Researcher: The target is a bacterial acylphosphatase: MKRMQVFFSGRVQGVGFRFTAERLARRFEVTGFVRNLEDGRVEVVAEGEEPELVRFLTAIRESGMKYHIENVETKWTEPVGTFRKFGINY

The starting nanobody is: EVQLVESGGGVVQPGGSLRLSCAASGFTLSDYGMYWYRQAAGIERELIATIFDLGDIYYVDSVKGRFTISRDNSENTMYLQMNSLRAEDTGLYYCARIRNVRSLLYYWGQGTLVTVSS

This is the structural model for those sequences.
């Protein structure tokens, strides 16, 4: 069980990014959230087994969002265990 | 046609090193995230390392500090440098690329065997 916090930069807001991430998350055993940040980035926080998290991250990056993403910063941390599902936070 | 061909496996003593190659054809390797997996006898394939399309890298804890993933875009080839090998690193090593995001299907190579024994 691990936690990832991922920051996506580029033309990532207003392009359906959060909807795409939430829909893809349903295909993986992950919990957490996706949200827009005030600085124009999109943040994904997800908890799950390490292989699921890497596969989820790859699915986002190979989705229709691929060419909107210019940079990705990923932090791996200890899980908090407070999420029950994966959703959009506003 | 997408193809992935692993090479560089062999027999090595504990503490030794090997360099694996994954030659890609039918696509530009740097346009995709690429994986290394390994499979020991009687267990499921396990992820060990990833290099993403933008060049950022992830290692699982069991290989971090011992293995190094890289790619040479001019040769359309990904590498895995394995140092400080242990008996538990023995297995069949595969490279992979996602084939279909919606169905979560992957392209796999045929694998290259790494045996770490005294």

Modeller: All structures and effects on binding discussed here are inferred by computation, not measured.

Researcher: Numbering each chain sequentially, what do the binder mutations Gly33 to Ala and Asp56 to Ile do?

Modeller: Gly33 in CDR1 makes a backbone hydrogen bond to target Glu62, and Asp56 in CDR2 forms a salt bridge with target Arg61. The pair is predicted to be strongly deleterious, so the start remains the running best. No reliable pose emerges. Lost charge pairing or crowding at position 33 could be responsible.

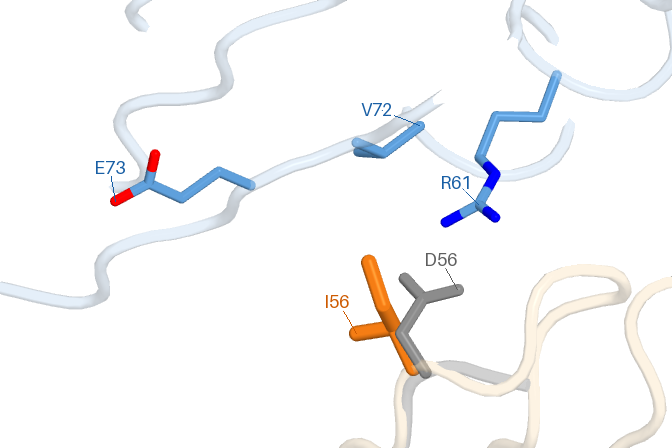
Asp56 to Ile, overlaid on the earlier pose near target Arg61, with the old side chain gray, the new one orange and target residues blue. These views use one predicted model apiece and draw its polar contacts as dashes; the text counts only contacts that most of the models share.

Researcher: What about Val101 to Trp in CDR3?

Modeller: Val101 rests against target Ala59 and Glu62. This design is expected to be a stronger binder and becomes the running best. Trp101 touches target Leu24, Glu62 and Ser63, while binder Leu104 gains contact with target Arg27. The larger ring may cover more surface.

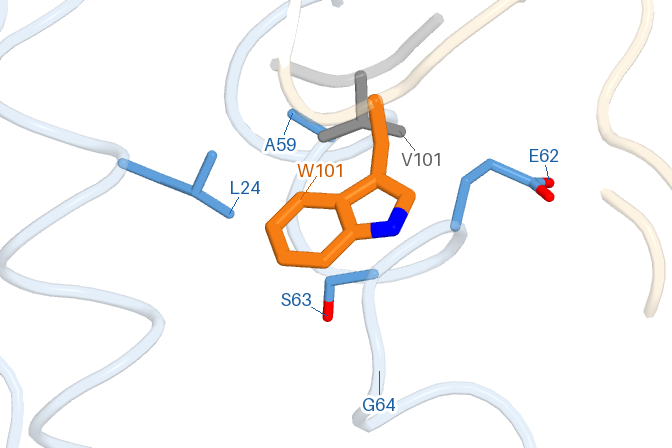
Val101 to Trp beside target Leu24, Ala59, Glu62 and Ser63.

Researcher: And next door, Arg102 to Phe?

Modeller: Arg102 hydrogen bonds through its backbone to target Arg27. The mutation is predicted to be deleterious and is dropped. Phe102 keeps that bond, so the contacts don't explain the loss.

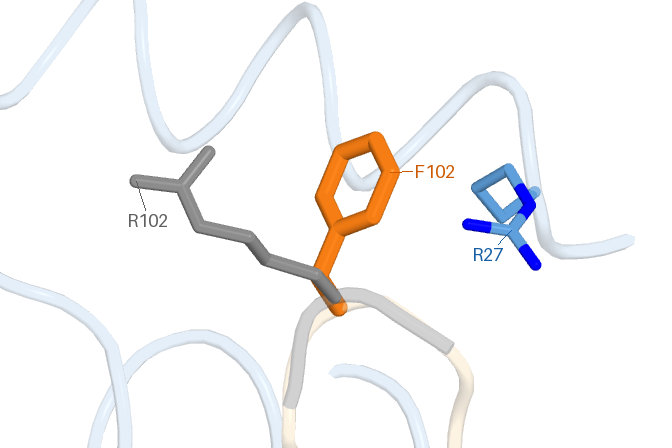
Arg102 to Phe beside target Arg27.

Researcher: What happens with Tyr32 to His in CDR1, plus Trp101 to Val?

Modeller: Tyr32 only grazes target Glu62 and Lys66, while Trp101 lies against target Leu24, Glu62 and Ser63. The predicted effect is neutral, and the running best stands. His32 hydrogen bonds to target Glu62, and Val101 keeps the tryptophan's partners and adds target Ala59. The new bond might offset the return to valine.

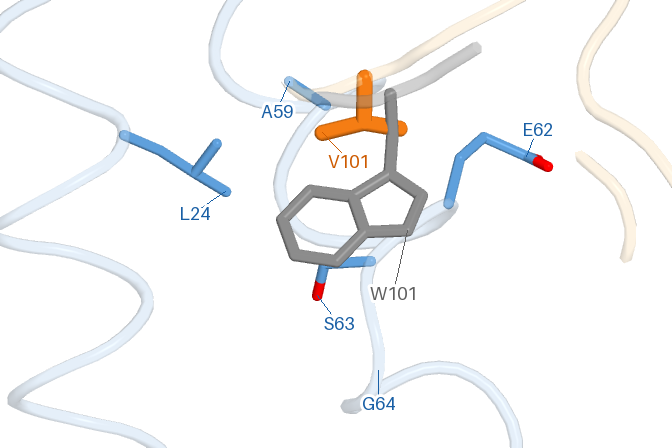
Trp101 to Val near target Leu24, Ala59, Glu62 and Ser63.

Researcher: How about Leu54 to Lys with Asp56 to Trp, both in CDR2?

Modeller: Leu54 touches target Asn71, and Asp56 pairs with target Arg61. A much weaker binder is expected, so neither is kept. Lys54 hardly reaches target Ile69 and Glu70, Trp56 leans on target Leu57, and binder Tyr35 loses its hydrogen bond to target Thr58. Removing an acid and adding a positive charge near the target's arginine probably makes a poor electrostatic match.

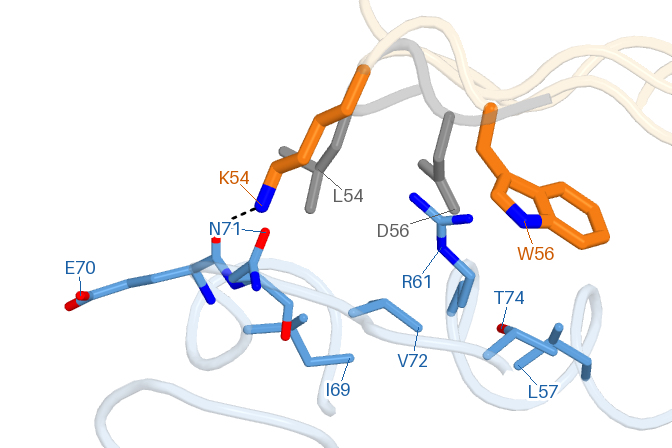
Leu54 to Lys and Asp56 to Trp near target Leu57, Arg61 and Asn71.

Researcher: What does Ile98 to Tyr do in CDR3?

Modeller: Ile98 sits against target Glu62. The mutation is predicted to be neutral and is not carried forward. Tyr98 contacts target Arg55 and Thr58 and hydrogen bonds to that arginine's side chain and backbone. These bonds may only repay the cost of taking polar groups out of water.

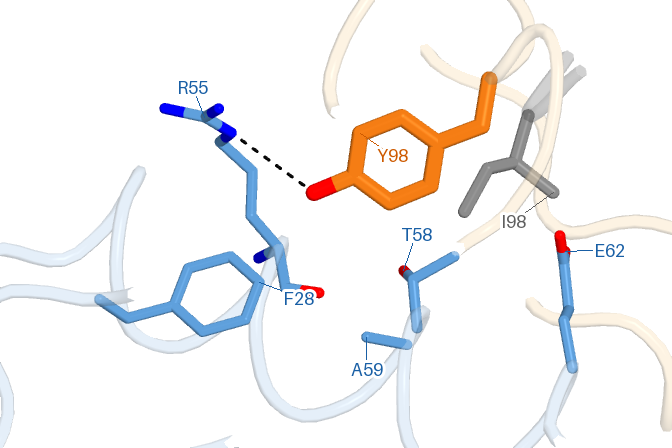
Ile98 to Tyr near target Arg55, Thr58 and Glu62.

Researcher: And Asp53 to Lys with Asp56 to Gly?

Modeller: Both CDR2 aspartates form salt bridges with target Arg61. Asp53 also pairs with target Lys66, though it lies near the like-charged target Glu62. The prediction is strongly deleterious, leaving the running best unchanged. There is no dependable pose, but the acids' attraction to the basic residues plausibly outweighs any repulsion from the glutamate.

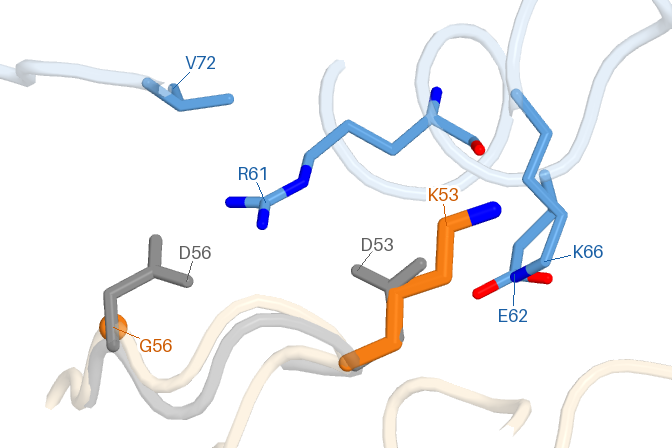
Asp53 to Lys and Asp56 to Gly, overlaid on the earlier pose near target Arg61, Glu62 and Lys66.

Researcher: What about Arg102 to Trp with Leu104 to Asn, in CDR3?

Modeller: Arg102 has its backbone bond to target Arg27, and Leu104 touches target Arg27 and Phe28. Together they are predicted to be beneficial, and both join Trp101 in the running best. Trp102 lies against target Arg27, Asn104 hydrogen bonds to target Arg55, and binder Tyr35 and Thr50 gain contact with target Val54. An indole can stack well against arginine, but the earlier phenylalanine suggests an aromatic ring alone is insufficient. Neither mutation can be credited separately.

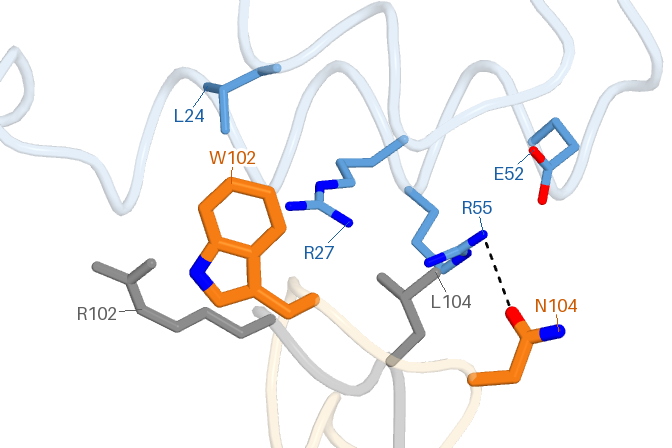
Arg102 to Trp and Leu104 to Asn near target Arg27 and Arg55, with the old binder overlaid on the new pose.

Researcher: How does Phe52 to Gln fare?

Modeller: Phe52 in CDR2 nestles against Val54, Leu57 and Arg61 on a target helix. This design is expected to bind far more weakly and is set aside. Of those partners, Gln52 retains only Arg61, and binder Tyr35 and Thr50 lose target Val54. A polar amide probably cannot replace the ring on this hydrophobic patch.

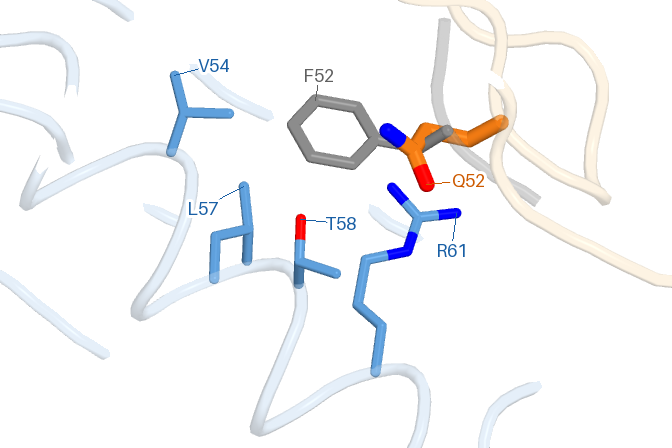
Phe52 to Gln beside target Val54, Leu57 and Arg61.

Researcher: And Trp101 to Arg?

Modeller: In the running best, Trp101 touches target Leu24 and Ala59. The swap is predicted to be neutral, so tryptophan stays. Arg101 keeps those contacts and adds target Ser63, while binder Asn104 loses its bond to target Arg55. Arginine's long hydrocarbon stem may stand in for the ring.

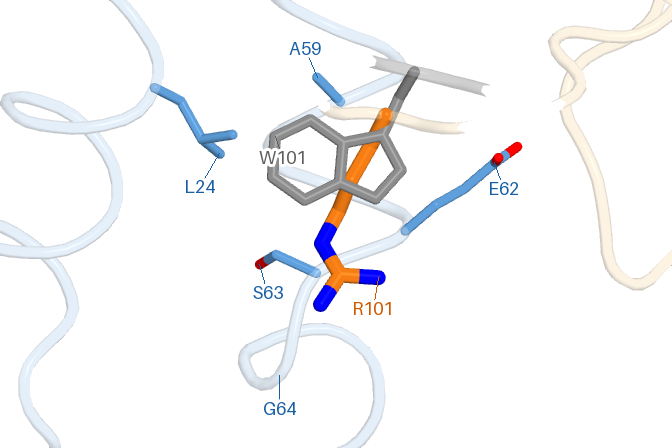
Trp101 to Arg near target Leu24, Ala59 and Ser63.

Researcher: What comes of Tyr35 to Ile with Phe52 to Val?

Modeller: Tyr35 in CDR1 touches target Val54 and hydrogen bonds to target Thr58, while Phe52 covers target Val54, Leu57 and Arg61. The combination is predicted to be highly deleterious and is discarded. The pose shifts: Ile35 has no consistent contact, Val52 reaches only target Arg61, and binder Asp53 loses its salt bridge to that arginine. The shorter side chains seem unable to fill the space the rings occupied.

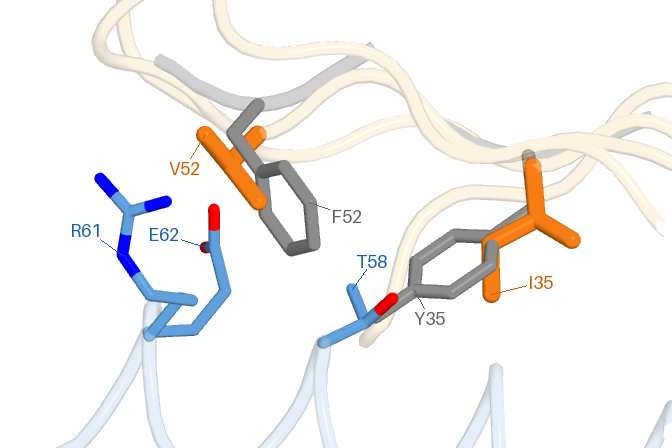
Tyr35 to Ile and Phe52 to Val near target Thr58 and Arg61, with the old binder overlaid on the new pose.

Researcher: What about Phe52 to His?

Modeller: Phe52 again starts on target Val54, Leu57 and Arg61. A far weaker binder is expected, and phenylalanine stays. No trustworthy pose is available, but histidine's smaller, more polar ring presumably suits the patch poorly despite being aromatic.

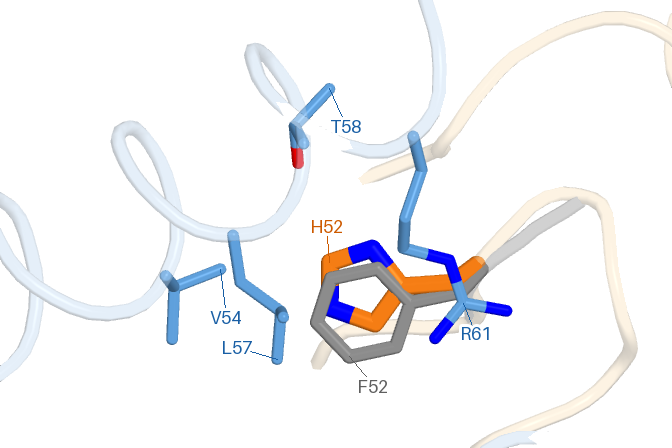
Phe52 to His, overlaid on the earlier pose near target Val54, Leu57 and Arg61.

Researcher: And Asp53 to Val with Asp56 to Trp?

Modeller: Both aspartates pair with target Arg61, and Asp53 also with target Lys66. These mutations are predicted to be severely deleterious and are not kept. The binder cannot be placed with confidence. Uncharged side chains cannot form those salt bridges, which is the likely cost.

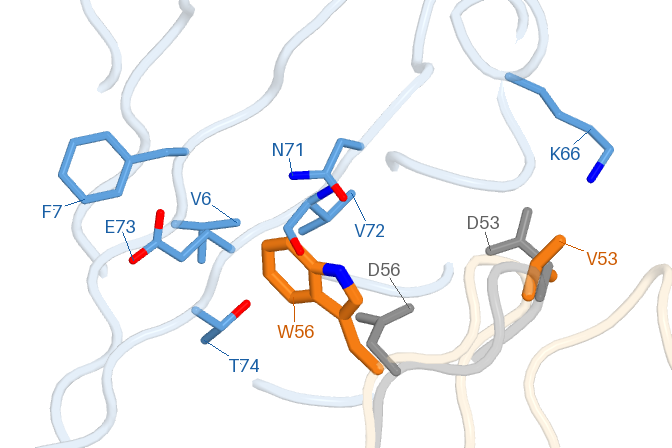
Asp53 to Val and Asp56 to Trp, overlaid on the earlier pose near target Lys66, Asn71 and Val72.

Researcher: What do Trp102 to Leu and Asn104 to Ser do together?

Modeller: Trp102 rests on target Arg27, and Asn104 hydrogen bonds to target Arg55. Predicted binding is about the same, so the running best holds. Leu102 still contacts target Arg27. Ser104 only brushes target Arg55, but binder Tyr106 now lies against it, perhaps compensating.

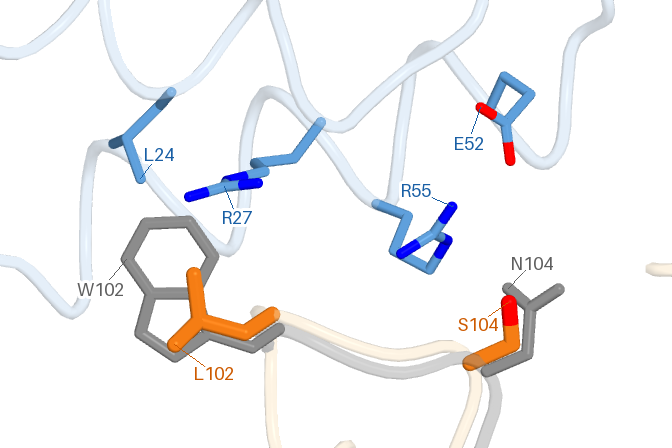
Trp102 to Leu and Asn104 to Ser near target Arg27 and Arg55.

Researcher: How about Phe52 to Val with Tyr58 to Val?

Modeller: Phe52 covers target Val54, Leu57 and Arg61. Tyr58, also in CDR2, touches target Glu50, Val54 and Trp76 and hydrogen bonds to that glutamate. The design is expected to be a much weaker binder and is dropped. It has no reliable pose, but losing both rings probably uncovers the surface around target Val54.

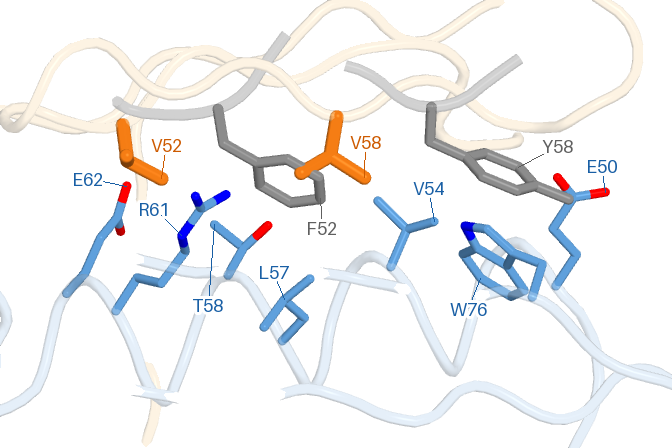
Phe52 to Val and Tyr58 to Val near target Glu50, Val54, Leu57 and Trp76.

Researcher: And in CDR1, Asp31 to Thr with Tyr32 to Asn?

Modeller: Both old residues skim target Glu62, and Asp31 also skims target Lys66. The pair is predicted to be deleterious and is left behind. Thr31 makes only faint contact with target Lys66, as does Asn32 with target Glu62. The contacts explain little, though losing an acid near a lysine may matter.

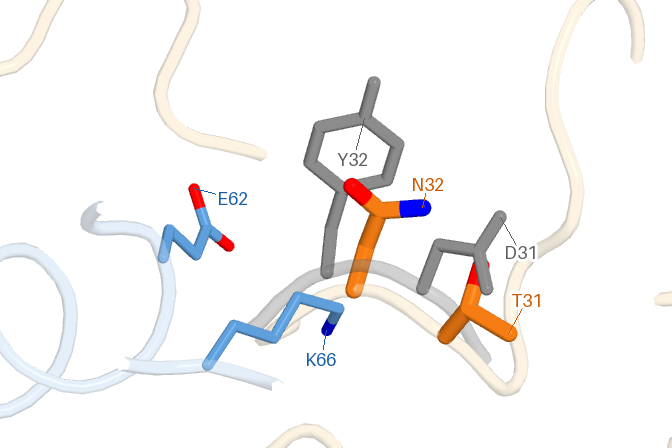
Asp31 to Thr and Tyr32 to Asn near target Glu62 and Lys66.

Researcher: What happens with Ile98 to Met and Trp101 to Val?

Modeller: Ile98 now touches target Arg55 and Thr58, and Trp101 touches target Leu24 and Ala59. A stronger binder is expected, making this the running best. Met98 adds target Ala59 and Val101 adds target Glu62 and Ser63, although binder Asn104 loses its bond to target Arg55. Flexible methionine and compact valine may fit the helix better together. Valine alone fares worse than tryptophan in the starting design, so context probably matters.

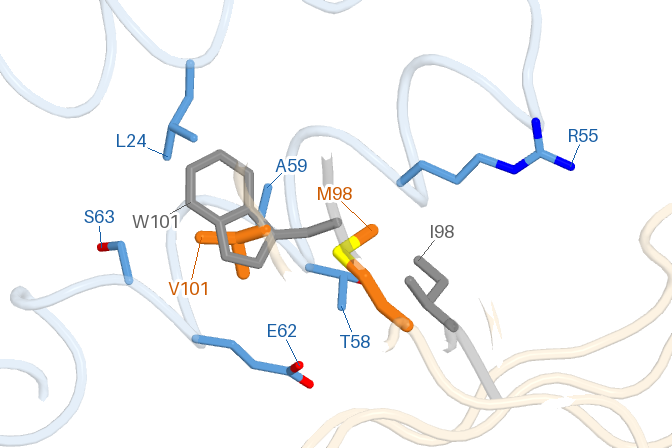
Ile98 to Met and Trp101 to Val near target Leu24, Arg55, Ala59 and Glu62.

Researcher: And Ser103 to Arg in CDR3?

Modeller: Ser103 scarcely reaches target Arg27. The mutation is predicted to be neutral, and serine stays. Arg103 finds no lasting partner, suggesting that this side chain contributes little to the interface.

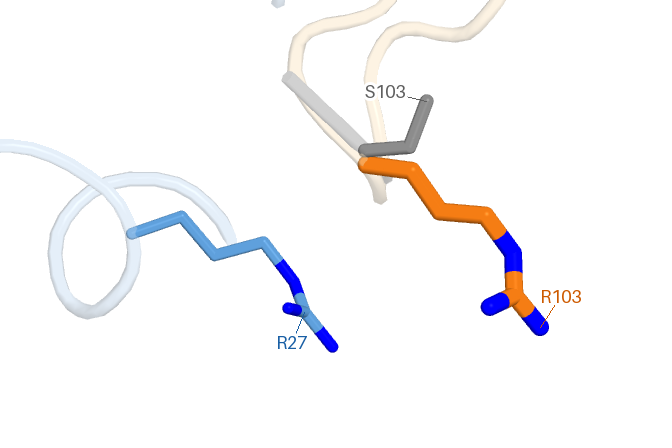
Ser103 to Arg near target Arg27.

Researcher: Which design is best overall?

Modeller: The one carrying Ile98 to Met, Arg102 to Trp and Leu104 to Asn, with position 101 back at valine. It is expected to be a far stronger binder than the start: EVQLVESGGGVVQPGGSLRLSCAASGFTLSDYGMYWYRQAAGIERELIATIFDLGDIYYVDSVKGRFTISRDNSENTMYLQMNSLRAEDTGLYYCARMRNVWSNLYYWGQGTLVTVSS

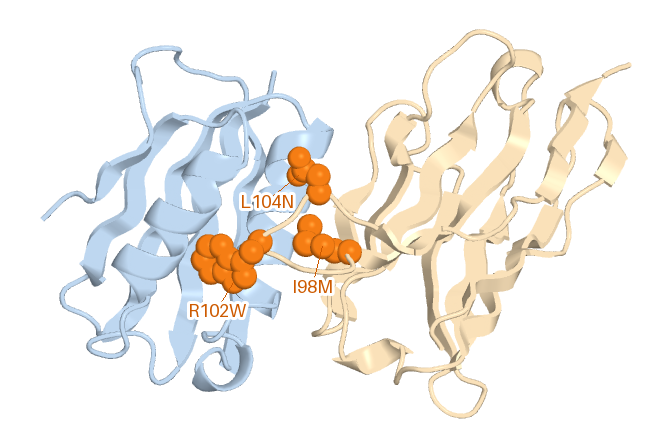
The final complex, with the target pale blue, the binder pale orange and side chains that differ from the start as orange spheres.

Researcher: So what does this target want from a binder?

Modeller: The predictions favor large aromatic side chains at binder positions 35, 52 and 58, gathered around target Val54. Phe52 has the clearest support, since glutamine and histidine are each predicted to be strongly deleterious alone, whereas the tyrosines are only changed alongside it. They also favor acids at binder positions 53 and 56, facing the basic patch of target Arg61 and Lys66, though neither is mutated alone. Keeping binder Asp31 and Gly33 is prudent on similarly paired evidence.

The predicted gains come in CDR3, with Met98 and Val101 around target Ala59, and Trp102, introduced with Asn104, beside target Arg23, Leu24 and Arg27. That loop tolerates varied side chains, though phenylalanine in place of Arg102 is disfavored. The predictions argue against shrinking the central rings, making position 52 polar, removing the CDR2 acids, or assuming that an extra hydrogen bond means stronger binding.